Shaping a minibinder against a nuclear transport factor 2 family protein

The binder covered a mixed surface on its target, a nuclear transport factor 2 family protein from Burkholderiales: a hydrophobic patch with two tryptophans, a polar helix end and a positively charged loop.

Target sequence: MNESPTSTAMEPSAFLEPLAVYLEAFAEHDAARRGELLTRCLTADAEIWGPKRVFAGYAAISEKIAGFHKNWPECRLVLASGVNTFGNVARFAKAIVNEEGSVVASGQSVLELAPDGRISRVIPFWEALPPIPLLWPQHLAVPSSRETPNAA

Starting 90-residue binder: MSLIQMIKRQVRRALRALQGEDEDDDDEDDELFDALDDLSPLLYSFKKQNKDFPFLDFDIFDFGVKESNYDELIKYLEDLLEYLEKIEKQ

In silico complex, binder last:
């Protein structure tokens, strides 16, 4: 309750608790209730990064969530893993599930906490990762072929 | 809404942005990239569920690196839409 060190041993529950409220906010279609949830889990200057812009602050983030509902009708953003943590940063897997119960998108996000325990930044990534560029040096890439035991 | 219907929705959204239905250039670019961003994970999910899917993994970085290839992108999206409509009809 007193102080929460930002660069040391934050427990997974320190991330999962605000993350749960954040996911509830993503599920909330009523703008007023969504705003209340966002103030509980996000700092006032919190950022969600998008492909072309950063959504900063409660109003912009709430509008981004409304856009999600418009473009992904009857879908829910859900957790697909526990959290990988380091200092005040966590990584986790997520999914979008449609009303039929199917996973229609999968990805991971990076989440940062402020010292007060609220989320200050979410950096979402979605599958798939692009292939390694064709001109990338082969010796700096994971081998793509299976070595089979040779007849010798 | 089925995964095919969701994909078609984003393909049509991207095609509308590419084909100049909006008058303001800045707004069209935002809408295009938003649609492609939504489309990419949907295609990934579809390929995982449909091994015969003939389109290579969608890679918006390839299209972004080729800044003047909107004609190629339009053709890709049109071919994808036609394919999806065919498999819906069985």
């Amino acid at each position: 309750m007193n102080e929460s060190p930002t660069s040391t041993a934050m427990e997974p529950s320190a991330f999962l608790e605000p993350l749960a409220v954040y996911l509830e906010a993503f599920a909330e279609h009523d703008a007023a209730r969504r705003g209340e949830l966002l103030t509980r889990c996000l700092t006032a200057d919190a950022e969600i990064w998008g492909p072309k812009r950063v959504f900063a602050g409660y109003a912009a983030i709430s509008e981004k969530i409304a856009g999600f509902h418009k473009n992904w009708p009857e879908c829910r953003l859900v957790l697909a893993s526990g959290v990988n943590t380091f200092g005040n940063v966590a990584r986790f897997a997520k999914a979008i599930v449609n009303e039929e119960g199917s996973v229609v998108a999968s990805g991971q996000s990076v989440l940062e906490l402020a010292p007060d325990g609220r989320i200050s930044r979410v950096i979402p990534f979605w599958e798939a990762l692009p292939p390694i560029p064709l001109l990338w040096p082969q010796h700096l890439a994971v081998p793509s072929s299976r070595e089979t035991p040779n007849a010798a | 809404m089925s995964l095919i219907q969701m994909i078609k929705r984003q393909v049509r959204r991207a095609l509308r942005a590419l084909q100049g239905e909006d008058e303001d250039d800045d707004d069209e670019d935002d809408e295009l990239f938003d649609a492609l961003d939504d489309l990419s994970p949907l295609l990934y999910s579809f390929k995982k569920q449909n091994k015969d899917f003939p389109f290579l993994d969608f890679d918006i970085f390839d299209f972004g690196v080729k800044e003047s290839n909107y004609d190629e992108l339009i053709k890709y999206l049109e071919d994808l839409l036609e394919y999806l409509e065919k498999i819906e009809k069985q």

The patch comprised target W72, V104, A105 and W126, the helix end K70 and N71, and the loop P51, K52 and R53. The binder met them mainly with its first two helices. All structures, and all gains or losses in binding, were computed rather than measured.

The first mutant changed D to T at position 29 and P to D at position 41, both in helix 2. D29 grazed target K52, while P41 lay against target A105 and W126. The pair seemed to hurt predicted binding. No reliable pose emerged, perhaps because the hydrophobic patch disfavored a charge.

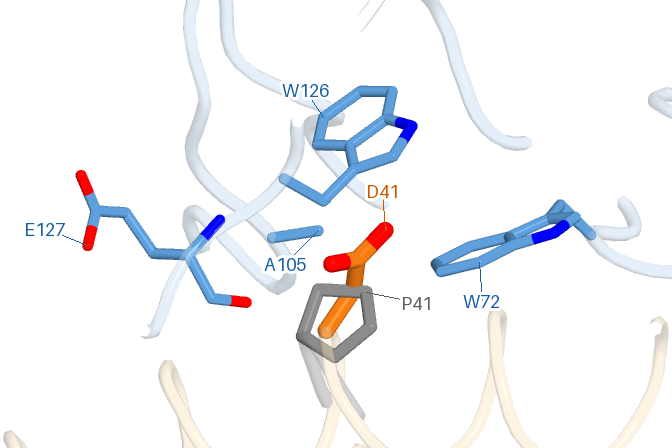
P to D at position 41, overlaid on the earlier pose, with the old side chain gray, the new orange, and target W72, A105, W126 and E127 blue. The close-ups each come from a single predicted structure, whose polar contacts are dashed; some don't hold up in repeat predictions, and the text doesn't count them.

The next changed P to I at position 41, on that patch, and G to V at position 64, in helix 3 without steady target contact. Modelled binding rose, and this became the baseline. I41 kept proline's partners and added target W72, while V64 made no lasting contact. Fuller hydrophobic packing probably helped, though neither substitution was isolated.

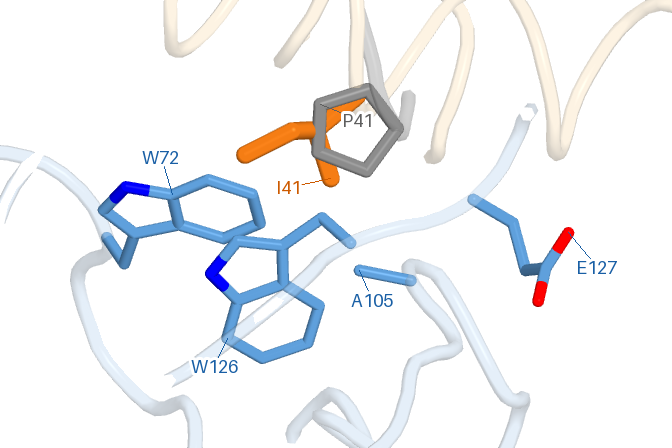
P to I at position 41, with target W72, A105, W126 and E127.

I to W at position 41 then enlarged the residue touching target W72, A105 and W126. This mutant was predicted to bind far more weakly than the baseline. It could not be placed confidently, suggesting that the indole ring was too bulky.

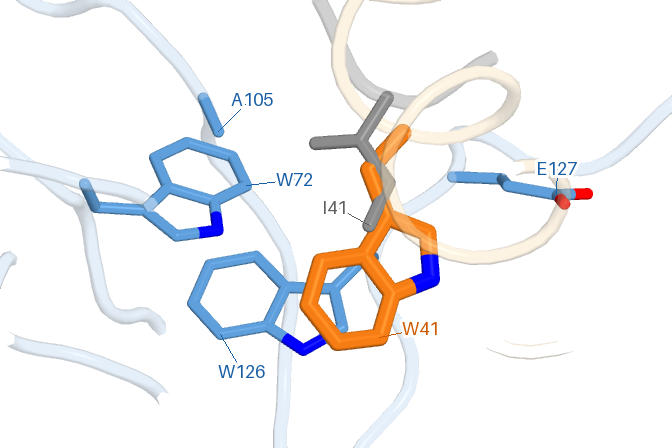
I to W at position 41, with target W72, A105, W126 and E127.

D to E at position 29 accompanied L to E at position 42. D29 skimmed target K52, and L42, in helix 2, rested on target W72. Much weaker binding was expected. No dependable pose was found, plausibly because burying glutamate against tryptophan would strip water from its charge.

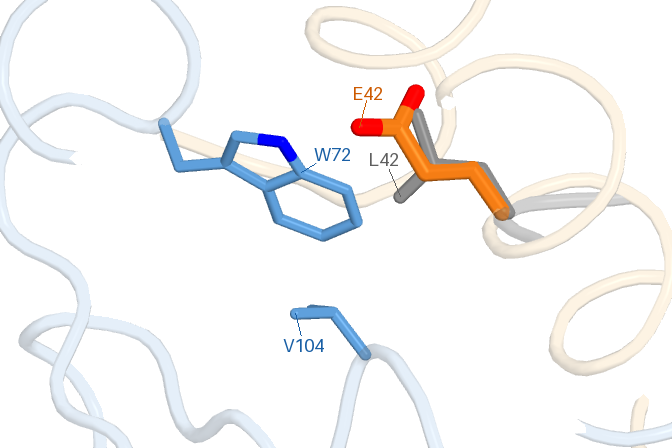
L to E at position 42, overlaid on the earlier pose, with target W72 and V104.

Also in helix 2, D to Q at position 30 and D to L at position 37 replaced a salt bridge to target K52 and a faint contact with target P51. The changes appeared to weaken computed binding. Q30 hydrogen-bonded to K52 and L37 packed against P51, but binder D34 lost its bridge to target R53. Less negative charge probably suited the basic loop poorly.

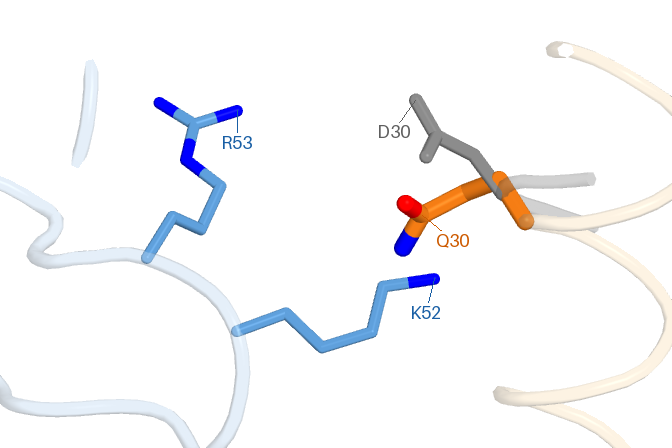
D to Q at position 30, with target K52 and R53.

F to L at position 33 was paired with I to W at position 41. F33 lay against target P51 and K52, and I41 against the hydrophobic patch. Predicted binding dropped sharply. The pose was again uncertain, and since tryptophan alone had done likewise, leucine's effect remained unknown.

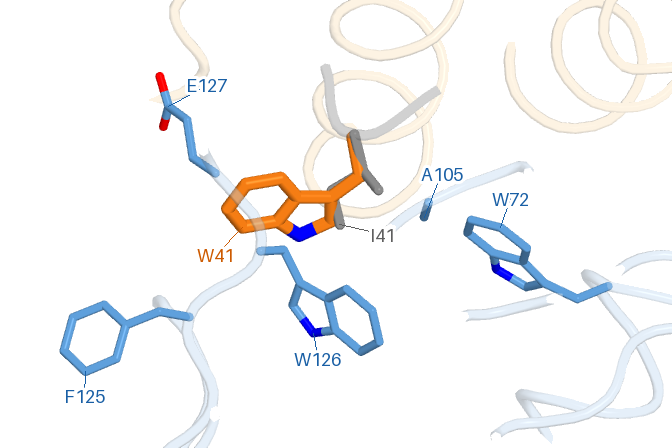
I to W at position 41, with target W72, A105, F125, W126 and E127.

A to L at position 35 altered a helix 2 residue with no steady target contact. This mutant was predicted to bind more strongly and became the baseline. L35 only brushed target N71, but binder R13 gained hydrogen bonds to N71 and the target K70 backbone. Binder Q10 traded its N71 hydrogen bond for packing, and F33 lost its loop contacts. Leucine may have acted indirectly, settling helix 1 against the target.

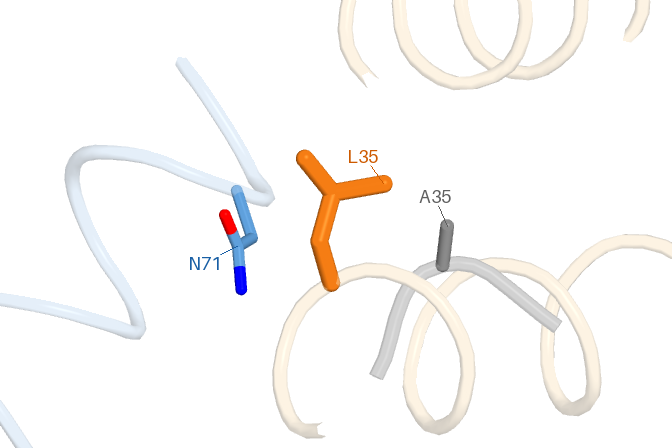
A to L at position 35, with target N71.

Next came D to W at position 30 and D to Q at position 37. In this baseline D30 formed a salt bridge with target R53, and D37 leaned on target P51. The mutant was expected to bind far less strongly. W30 lay against target K52 and R53 and Q37 retained P51, but binder R13 and D38 each lost hydrogen bonding at the helix end. Added packing apparently could not replace charge pairing and polar bonds.

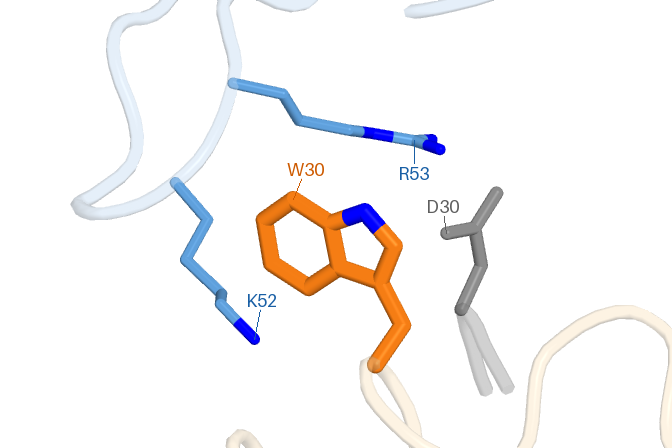
D to W at position 30, with target K52 and R53.

R to Y at position 13, in helix 1, came with I to V at position 41. R13 bonded to target K70 and N71, while I41 touched target W72 and W126. The pair seemed to hurt modelled binding badly. V41 kept both partners, but Y13 scarcely reached its own, suggesting that the lost hydrogen bonds mattered, although valine's smaller size may also have contributed.

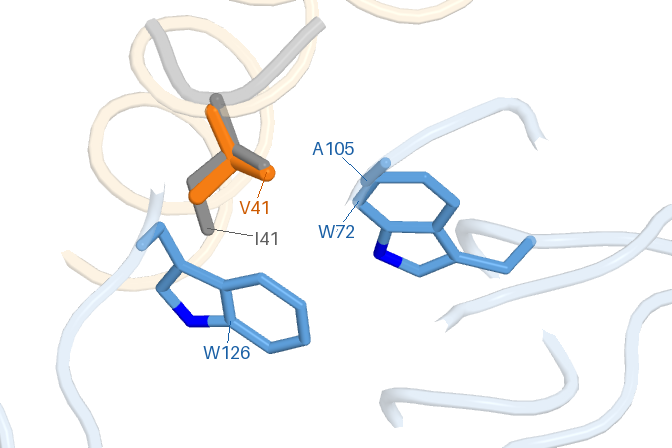
I to V at position 41, with target W72, A105 and W126.

Q to M at position 10, in helix 1, and Y to F at position 44, in helix 2, changed residues resting on target N71 and E127, respectively. Computed binding held about steady, and the baseline stayed. Both contacts survived and M10 also reached target W72, so the amide and hydroxyl appeared dispensable.

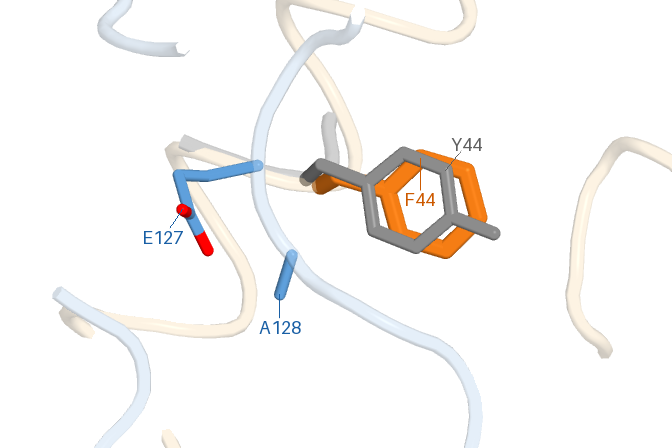
Y to F at position 44, with target E127 and A128.

D to S at position 34 replaced a helix 2 residue salt-bridged to target R53. This mutant was predicted to bind about as strongly as the baseline and was not kept. S34 hydrogen-bonded to target N71 instead, possibly offsetting the lost bridge.

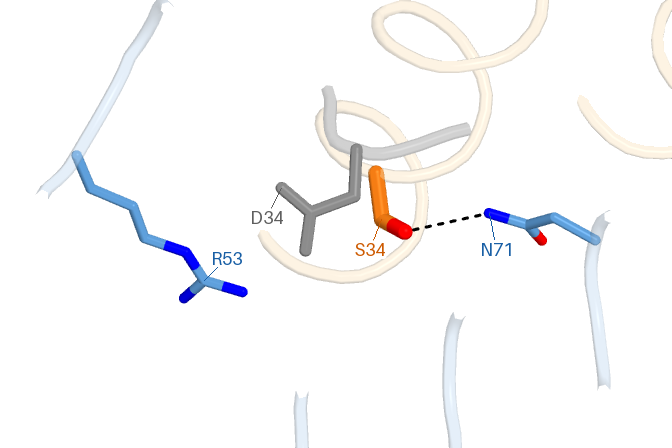
D to S at position 34, with target R53 and N71.

D to P at position 37 changed the residue against target P51. Far weaker binding was expected. P37 kept that contact, but binder D30 lost its bridge to target R53. Proline lacks a backbone amide hydrogen and probably distorted helix 2.

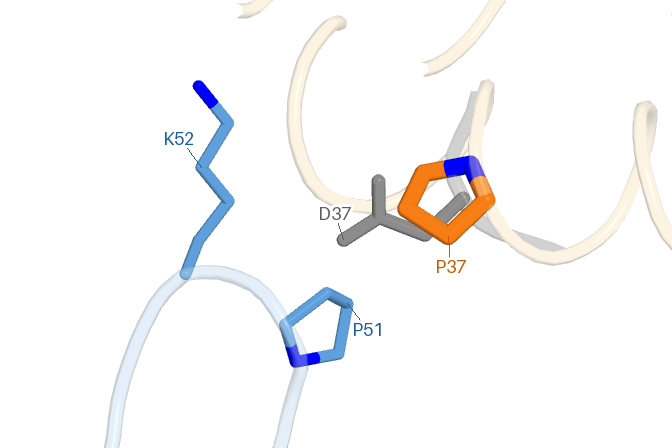
D to P at position 37, with target P51 and K52.

R to A at position 13 and D to T at position 30 replaced the partners of target K70 and N71 and of target R53, respectively. The changes seemed very harmful to predicted binding. A13 made no steady contact and T30 only grazed R53, so two polar anchors were probably weakened together.

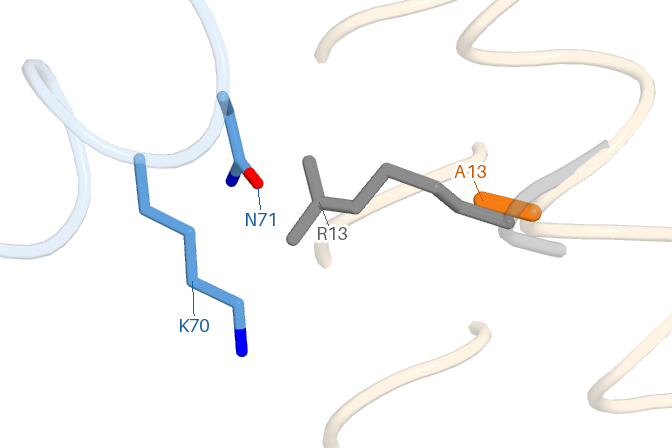
R to A at position 13, with target K70 and N71.

M to N at position 1 accompanied D to K at position 38. The terminal M1 made a backbone hydrogen bond to target N98, while D38, in helix 2, bonded to target N71 and W72. Modelled binding fell steeply. No trustworthy pose remained to explain this, though lysine's side chain could not accept hydrogen bonds as aspartate's could.

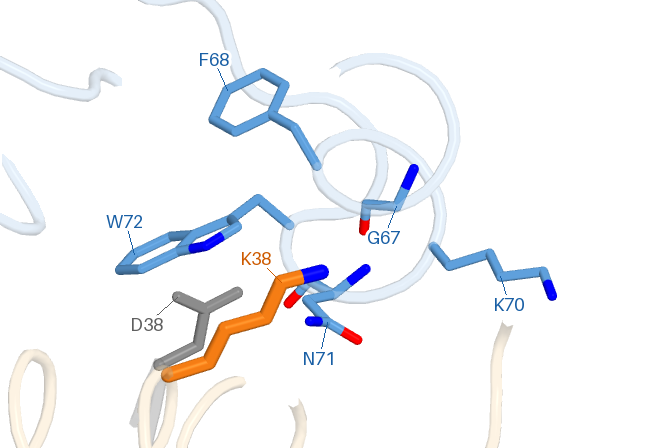
D to K at position 38, overlaid on the earlier pose, with target G67, F68, K70, N71 and W72.

In helix 1, L to M at position 3 joined R to Y at position 9. L3 brushed target V104, while R9 bonded to the target K70 backbone and touched target P73. This mutant was predicted to bind more strongly than the baseline and replaced it. M3 packed against V104 as binder M6 left it, and Y9 kept arginine's contacts while adding target N71. Either improvement in packing could have been responsible.

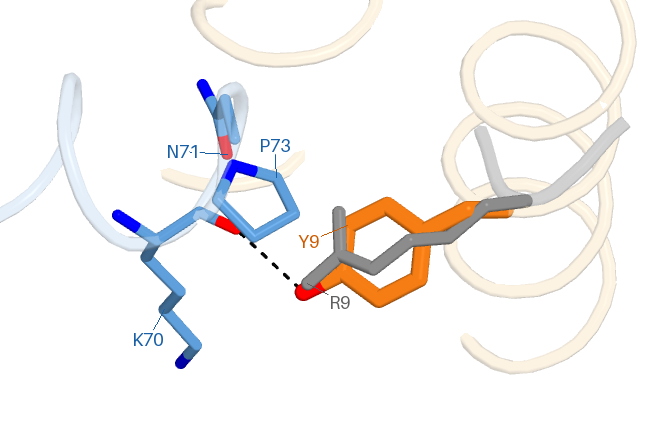
R to Y at position 9, with target K70, N71 and P73.

That mutant was the best overall, carrying M3, Y9, L35, I41 and V64, and its predicted binding far exceeded that of the starting design.

Final sequence: MSMIQMIKYQVRRALRALQGEDEDDDDEDDELFDLLDDLSILLYSFKKQNKDFPFLDFDIFDFVVKESNYDELIKYLEDLLEYLEKIEKQ

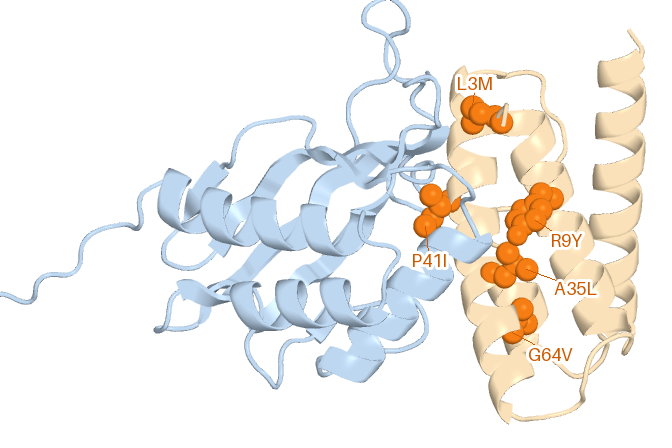
The final complex, with the target pale blue, the binder pale orange and the substituted side chains as orange spheres.

On the hydrophobic patch, the predictions favored medium-sized nonpolar binder residues, I41 and L42, with M3 beside target V104. At the target's helix end, they favored hydrogen bonding from R13 and D38, supported by Y9 and L35. Facing the basic loop, they favored aspartate at position 30, whereas serine was tolerated at 34, as were methionine at 10 and phenylalanine at 44 elsewhere. They disfavored tryptophan at 41 and proline at 37 and, on the less certain evidence of paired substitutions, acids at 41 or 42, lysine at 38, and replacement of R13 or D30.